The target is the CRISPR-associated exonuclease Cas4 from Thermoproteus tenax.

Target sequence: MSLCINPSLIRQYLYCPMAAYYIAAGAPEPPTLRMQRGREIQQEAAQAAAKALGAERAEYSVHITAPPLCGTVDAVLWINGRPSPLEVKAAARPRRIPIHHKAQAAAYIAMVQRAYGRAVATAYIYYAESGQIAQIRMAKDLQELLNYAVSRLQQILQGKPPVLNPNPAKCQNCWYRKWCSHLPTTVEKI

Starting minibinder sequence: GKEEIKRANKEKLQELLREFKEAGLEYDDDRDLKIQRRLKDFFAKNYPGVTSNEVYDLFFYFSN

Computed backbone of the complex, before any changes:
């Protein structure tokens, strides 16, 4: 079986490399309210987003394998004859879209493009708690960020330790806190 | 690596990153990607031995 990277692992890596390292090593992911309730809300939300975007048609829960990436896209929306991935997040839209959300979206763009043989320039994120949609456009800088994340995750999957980026605020409530030997007490930035 | 960056330029790097933090709230969702490009350009000019992946490592270390 070839190794594959789920776009959620890309999001986790860019949020905290240690979280992605533990997940890659087989540690359980913490449950979230989205994981427990998101299946029902996710399907209704994806349909609402498809309608709001004027999609000509939509495919839901589409599994794609496009090495080194694989995973399930919440929806593929057809707009003006072109497919675009849609992801539903059980959250309100942040004022600025976090870079790890953008990288995850870029991974879905790459997957849909490979699977459908069509150019894909845009992903959509539907923030179900606020009913708002963000567009993420694939551009050179975002593609390069995606390439970086994939490269580092491939190293982690080969057993190499991650490059650390400690943040005390993130660590305070981290699911892996009691196992993590890299908890910051004082951080000096360059 | 990060420790191998010469300390003599640490003050200039900190000033650049401070300028990015102080740039104000532009209504531009691509601000983070633009900062990453400027940092990559800075390292390409001044530290050609630092790889692109290492620049991203430093960005995420500093922005955390």

All the structures and binding effects here are computed, and would need experiments to confirm them.

## Variant 1: E11K/E15L

Taken alone, the E11K/E15L variant is predicted to bind about as tightly as the starting design, which remains our current lead. Both positions lie in the binder's first helix, and neither makes steady contact with the target before or after. The pose shifts, but to no apparent benefit.

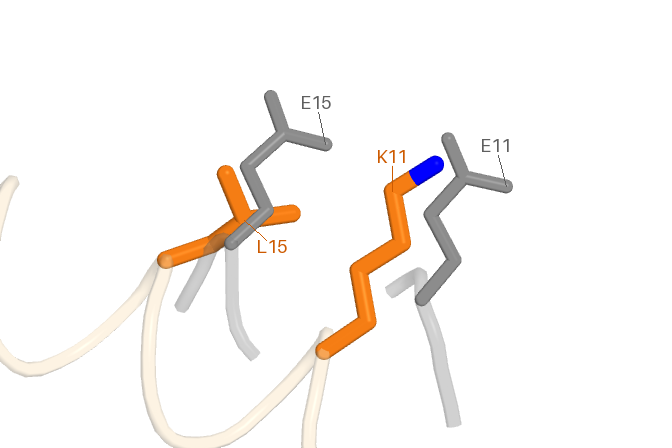
E11K/E15L, with old side chains in gray and new ones in orange; target residues, blue elsewhere, are too distant to draw. Throughout, dashed lines are the polar contacts of just the one model drawn; the text follows the consensus of the predictions, so the two can differ.

## Variant 2: Y27N

As for Y27N, the binder ends up binding better in the prediction, and this becomes the current lead. Tyrosine or asparagine, this loop residue only grazes target Arg96. Elsewhere, binder Leu33 now rests against target Leu145, and binder Asp57 against target Tyr148, so the benefit may be indirect, through better seating of the helices.

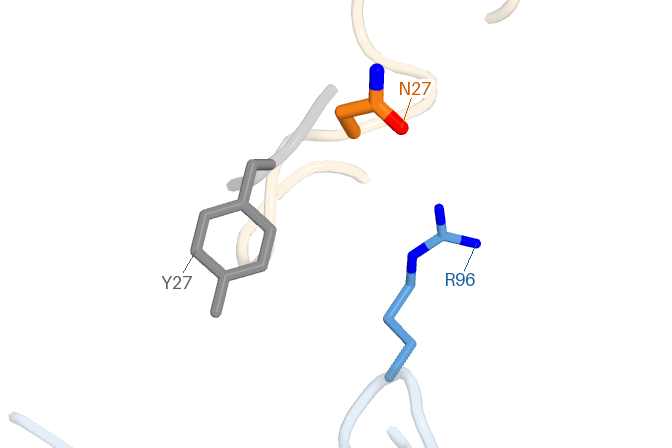
Y27N beside target Arg96.

## Variant 3: K6M/K12R

Grafting K6M/K12R onto the current lead loosens its predicted grip, so we leave the pair behind. In the first helix, methionine gives up the faint contact of binder Lys6 with target Ile190, while position 12 has no steady partner either way. Binder Lys2 also comes near target Arg152. Those like charges may repel, but we cannot assign the loss to either mutation.

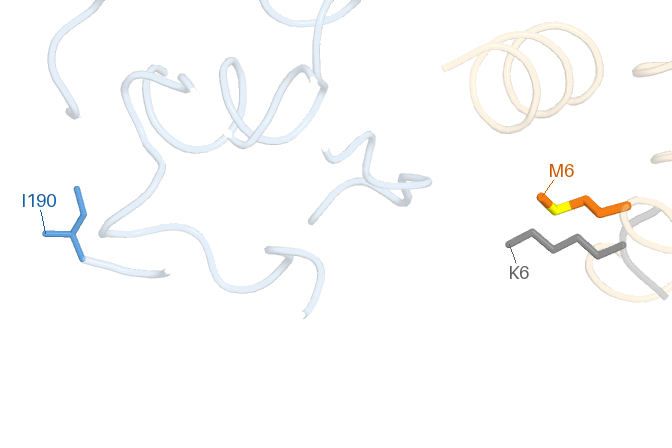
K6M with target Ile190.

## Variant 4: N64P

The binder is altered by N64P. Its modelled grip is probably loosened, and the current lead stands. At the binder's C-terminus, Asn64 hydrogen-bonds to target Asn165, through both its backbone and side chain, and to target Lys170. Proline has no side-chain amide to offer and merely brushes target Asn167 and Lys170, which could explain a loss.

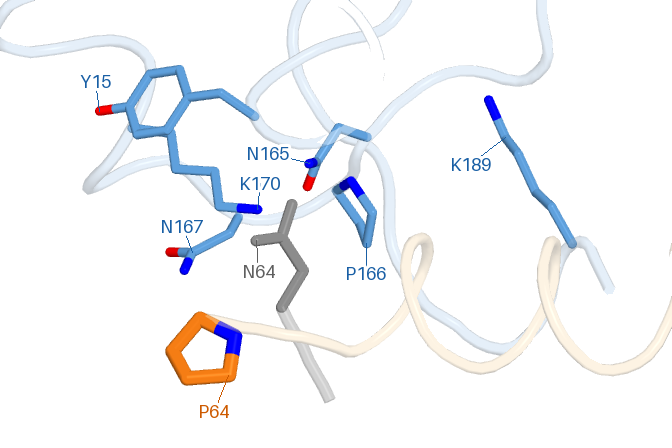
N64P among target Tyr15, Asn165, Pro166, Asn167, Lys170 and Lys189.

## Variant 5: R37D/N64D

Variant R37D/N64D, assessed against the target, shows a large loss in computed affinity. In the current lead, Arg37 of the second helix forms a salt bridge with target Asp141, and Asn64 bonds to target Asn165 and Lys170. The variant cannot be placed reliably. Plausibly, binder Asp37 repels the former partner and Asp64 lacks a needed hydrogen-bond donor, but we cannot separate these effects.

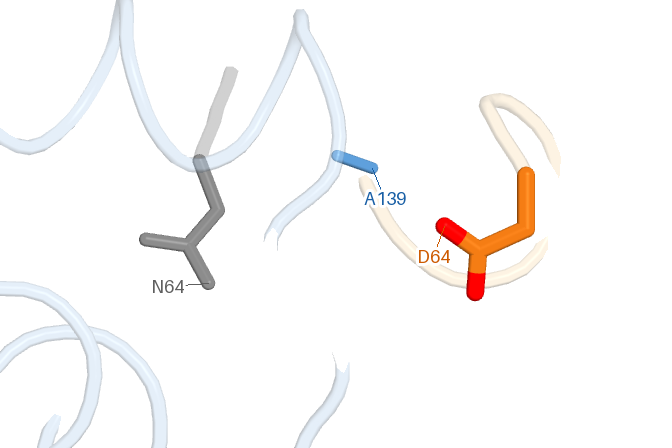
N64D near target Ala139, with the old binder laid onto the new pose.

## Variant 6: D29Q/Y56N

As a result of D29Q/Y56N, much predicted affinity is lost, and no convincing pose emerges. Binder Asp29, in a loop, uses its backbone to bond to target Lys102. Binder Tyr56, in the third helix, lies against target Glu144, Leu145 and Tyr148 and bonds to the Leu145 backbone. Asparagine seems too short to do that job, although D29Q may contribute too.

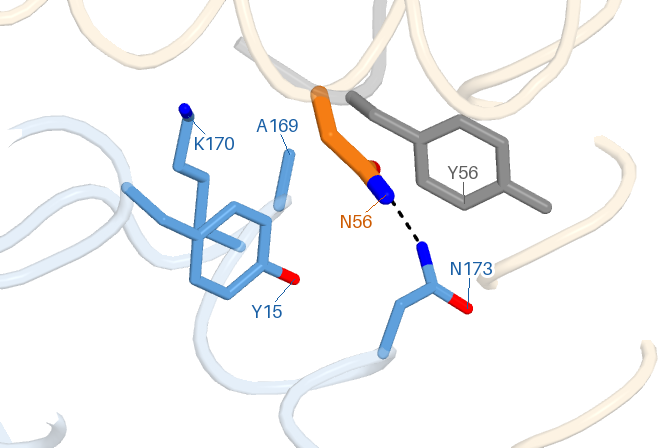
Y56N with target Tyr15, Ala169, Lys170 and Asn173, the old binder overlaid on the new pose.

## Variant 7: F62L

Taken alone, F62L is expected to bind about as tightly as the current lead, and is not carried forward. Binder Phe62, in the third helix, only skims target Ile190, and leucine has no lasting contact. Other contacts come and go, but the aromatic ring appears dispensable.

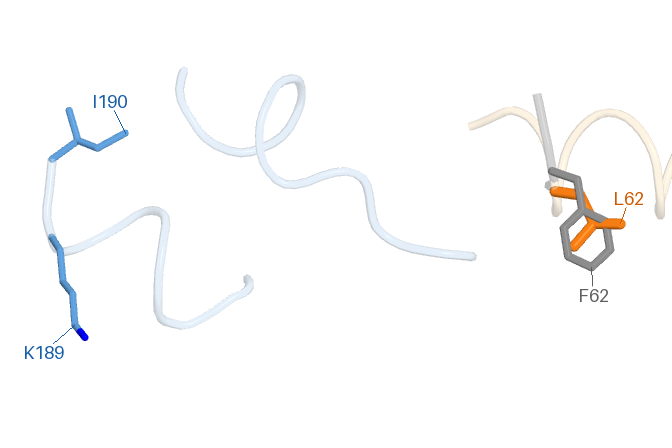
F62L with target Lys189 and Ile190.

## Variant 8: K2I/K10Y

As for K2I/K10Y, the binder ends up with weaker predicted binding. Both positions are in the first helix, where residue 2 has no steady partner in either form. Binder Lys10, however, pairs with target Glu188 and leans on Ile190, and the uncharged tyrosine keeps neither contact. That is a plausible cost, though K2I could share responsibility.

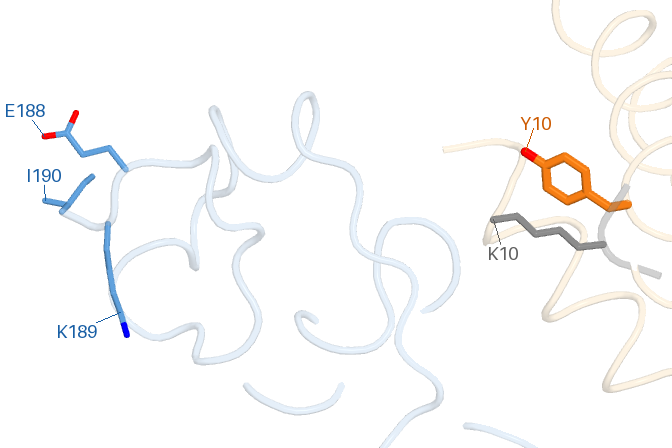
K10Y with target Glu188, Lys189 and Ile190.

## Variant 9: E54Y

Grafting E54Y onto the current lead leaves its modelled grip about the same, so we keep glutamate. Binder Glu54, in the third helix, scarcely reaches target Arg152, and tyrosine adds only a glancing contact with target Ile190. A larger side chain at this fringe seems to buy little.

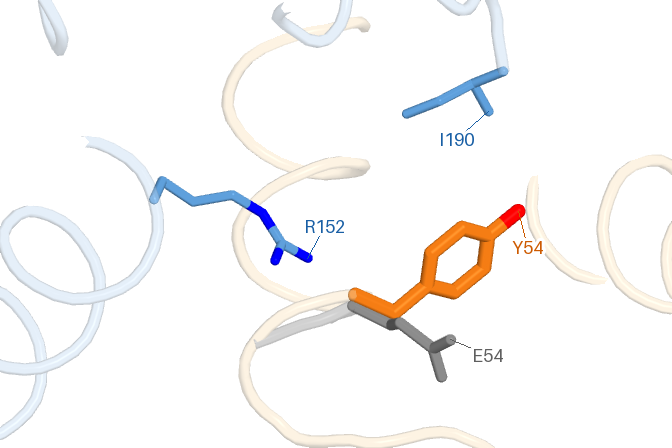
E54Y with target Arg152 and Ile190.

## Variant 10: K2E

The binder is altered by K2E, and its predicted grip is thereby loosened. Neither side chain at this first-helix position steadily touches the target, so direct contacts do not explain the result. Farther away, packing is lost between binder Leu33 and target Leu145, and between binder Tyr56 and target Glu144, which suggests an indirect effect.

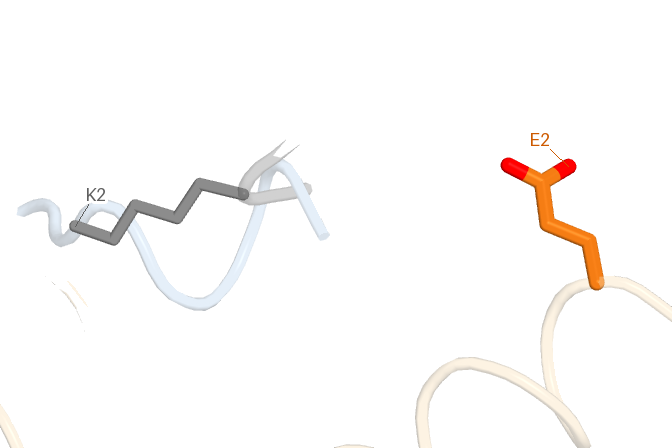
K2E, with the old binder laid onto the new pose and no target residue near enough to draw.

## Variant 11: L33R/Y61V

Variant L33R/Y61V, set against the target, gives a large drop in predicted affinity, with no trustworthy pose. Binder Leu33, in the second helix, nestles against target Asp141, Leu142 and Leu145. Binder Tyr61, in the third, covers target Leu164, Pro166 and Ile190. Arginine would bring charge into a largely greasy patch, and valine lacks the reach of a ring. Either could be damaging.

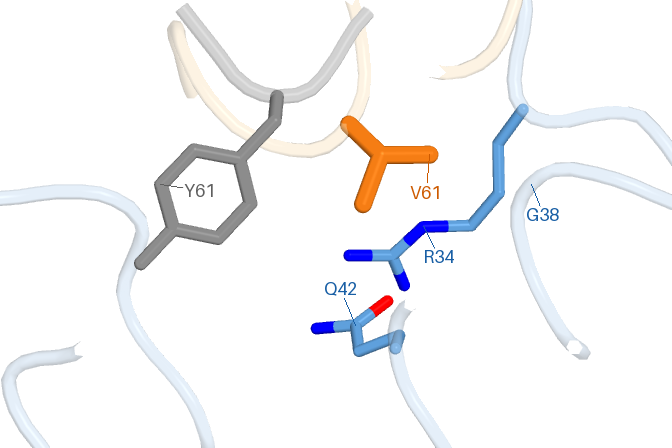
Y61V with target Arg34, Gly38 and Gln42, the old binder superimposed on the new pose.

## Variant 12: Y61M/N64T

As a result of Y61M/N64T, computed affinity falls sharply. At the binder's C-terminal end, Met61 keeps tyrosine's contact with target Pro166 but loses Leu164 and Ile190. Binder Thr64 bonds to target Asn167 in place of Asn165 and Lys170. The backbone of binder Ser63 picks up Lys170, yet this arrangement appears a poor substitute for the ring and amide together.

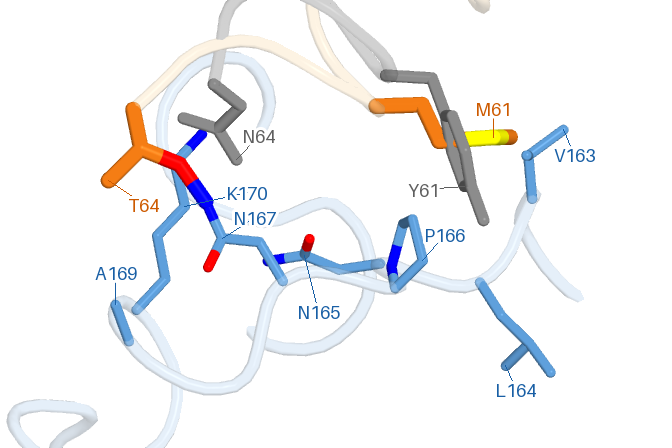
Y61M/N64T with target residues including Leu164, Asn165, Pro166, Asn167 and Lys170.

## Variant 13: K6M/E19R

Taken as a pair, K6M/E19R is predicted to bind far more tightly, and joins Y27N in the current lead. Neither new first-helix residue holds a steady target contact, and the light touch of binder Lys6 on target Ile190 disappears. Binder Asp29 gains a salt bridge with target Arg93, but the contacts hardly explain so large a gain. Remember that K6M fares worse alongside K12R: the accompanying mutation matters, though neither of the present mutations is tested alone.

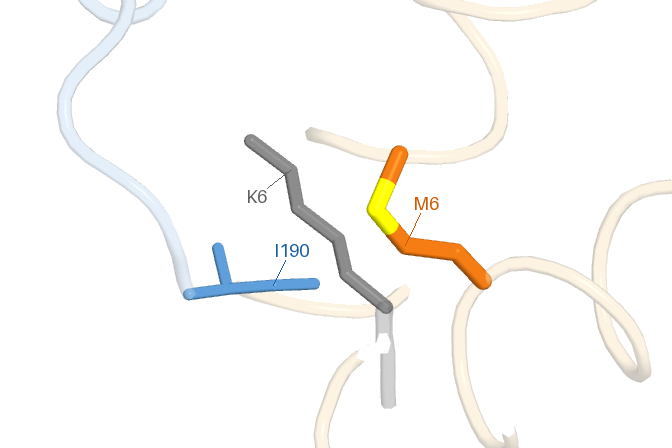
K6M with target Ile190.

## Variant 14: D28F/D57F

As for D28F/D57F, the binder ends up binding far worse in the model, and its placement is uncertain. Binder Asp28, in a loop, just brushes target Arg96. Binder Asp57, in the third helix, does much more: it hydrogen-bonds to target Tyr148, pairs with Arg152 and touches Val163. Phenylalanine can make neither polar interaction, a likely part of the loss.

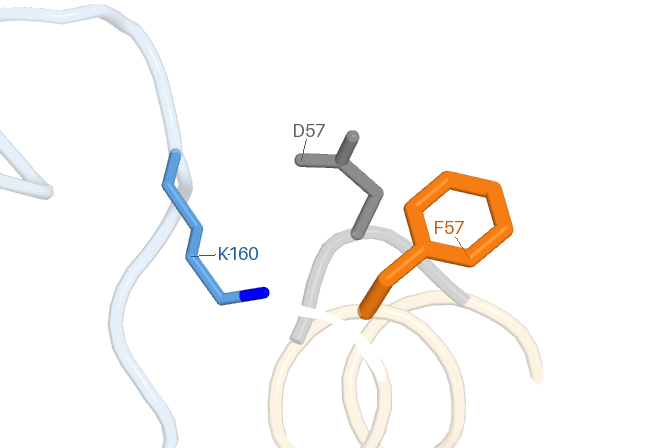
D57F near target Lys160, with the old binder laid onto the new pose.

## Variant 15: D28E

Grafting D28E onto the current lead weakens its expected grip. The charge is unchanged, but the longer side chain loses the slight contact with target Arg96, and the pose shifts. Binder Asp29 lets go of target Arg93 and Lys102, and binder Asp30 loses its salt bridge to Lys102. This loop may depend on shape as well as charge, so we cannot assume D28F is harmless in the previous variant.

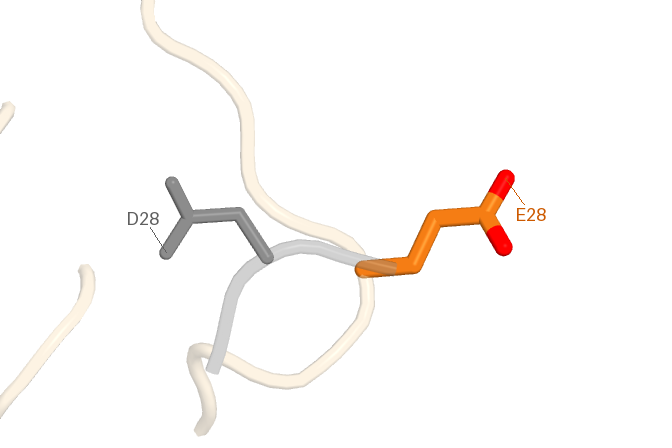
D28E, with the old binder overlaid on the new pose and no target residue within drawing range.

## Variant 16: D57W/F60S

The binder is altered by D57W/F60S. Its computed grip is greatly loosened, leaving no dependable pose. In the third helix, binder Phe60 sits against target Leu14, Ile99, Leu145 and Tyr148, a hydrophobic surface that small, polar serine would cover poorly. Tryptophan, meanwhile, cannot replace the salt bridge from binder Asp57 to target Arg152. Both mutations may contribute.

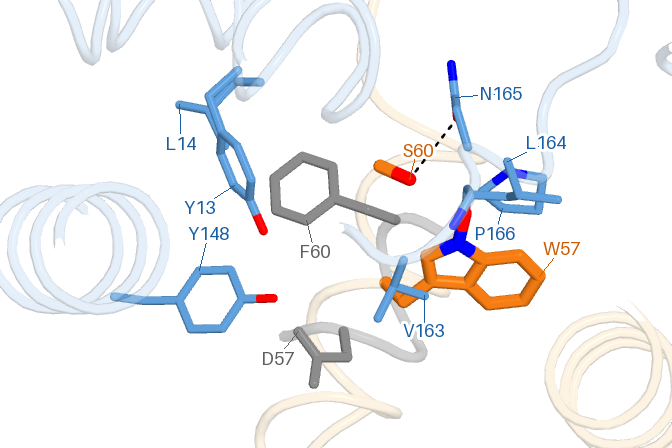
D57W/F60S with target residues including Leu14, Tyr148, Val163 and Asn165.

## Variant 17: R31D/L58E

Variant R31D/L58E, judged against the target, shows a large loss in predicted affinity. Binder Arg31, in the second helix, lies against target Arg96 despite their like charges. Aspartate forms no salt bridge there and only grazes target Lys102. In the third helix, binder position 58 goes from no steady contact to skimming target Asn165. The pose shifts, and binder Asp29 and Asp30 lose their links to target Arg93 and Lys102, which may outweigh any relief of repulsion.

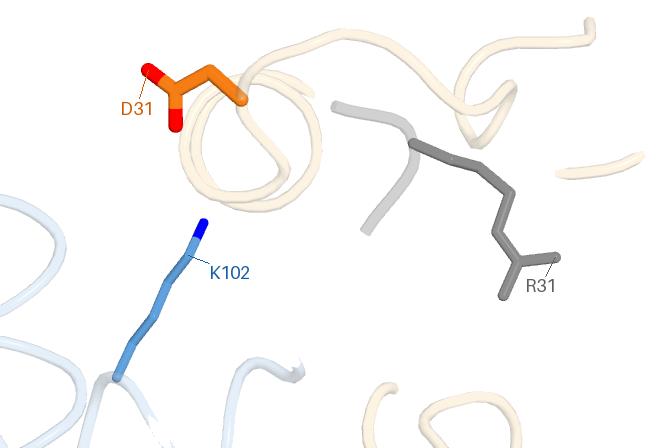
R31D near target Lys102, with the old binder superimposed on the new pose.

## Variant 18: F42Y/N53S

As a result of F42Y/N53S, a little predicted affinity is gained, and both mutations enter the current lead. Binder position 42, in the second helix, has no steady target contact with either ring. In the third helix, binder Ser53 rests on target Tyr148 just as asparagine does. The contacts do not explain this small gain.

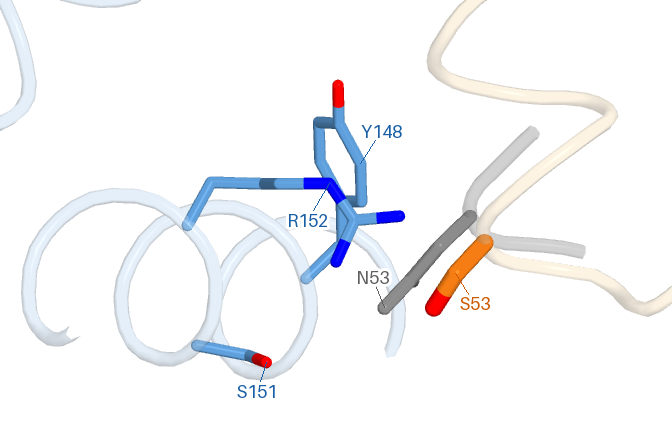
N53S with target Tyr148, Ser151 and Arg152.

## Variant 19: E26W/D57Y

Taken as a pair, E26W/D57Y is expected to bind far less tightly than the current lead, and finds no reliable pose. Binder Glu26, in a loop, bonds to target Arg96 through its backbone, something tryptophan could in principle retain. Tyrosine at binder position 57 removes the carboxylate that engages target Tyr148 and Arg152. Every aromatic tried there accompanies a large loss, though always with another mutation.

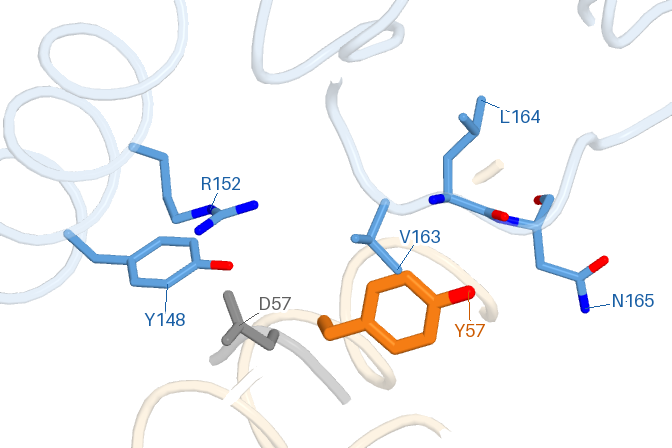
D57Y with target Tyr148, Arg152, Val163, Leu164 and Asn165.

## The resulting design and what the target wants

Our best design carries K6M/E19R/Y27N/F42Y/N53S and is predicted to bind far better than the starting one.

Final sequence: GKEEIMRANKEKLQELLRRFKEAGLENDDDRDLKIQRRLKDYFAKNYPGVTSSEVYDLFFYFSN

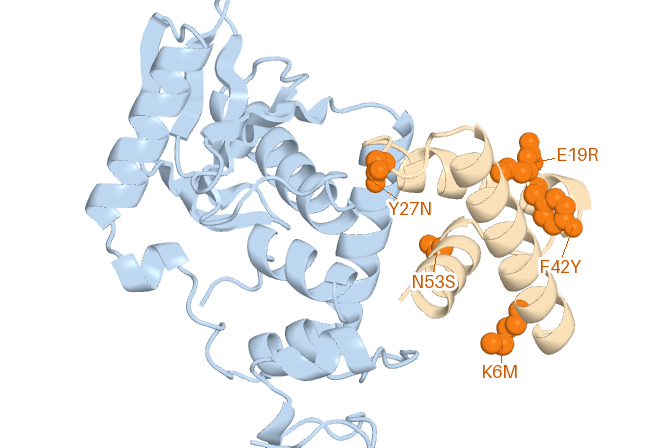
The whole final complex, with the target in pale blue, the binder in pale orange and side chains that differ from the start as orange spheres.

So what do the predictions favor? At the center, they favor hydrophobic and aromatic side chains: binder Leu33, Tyr56 and Phe60 together cover target Leu14, Ile99, Leu142, Leu145 and Tyr148. Around these, they favor matched charges, with binder Asp57 facing target Arg152, and binder Arg37 and Lys40 facing target Asp141 and Glu144.

On one flank, an acidic stretch suits the target's basic residues, with binder Asp29, Asp30 and Asp32 meeting target Arg93, Lys102 and Arg96, respectively. On the other, the predictions favor a tyrosine ring at binder position 61, against target Leu164 and Asn165, and probably an amide at position 64, bonding to target Asn165 and Lys170.

They disfavor lengthening binder Asp28 or reversing the charge of Lys2. They also disfavor variants that shrink the interface aromatics, put charge at binder position 33 or a ring at 57, or make Arg31 or Arg37 acidic, although that evidence comes from paired mutations. The predicted gains come from keeping the central contacts and changing residues at the edge of the interface or away from it.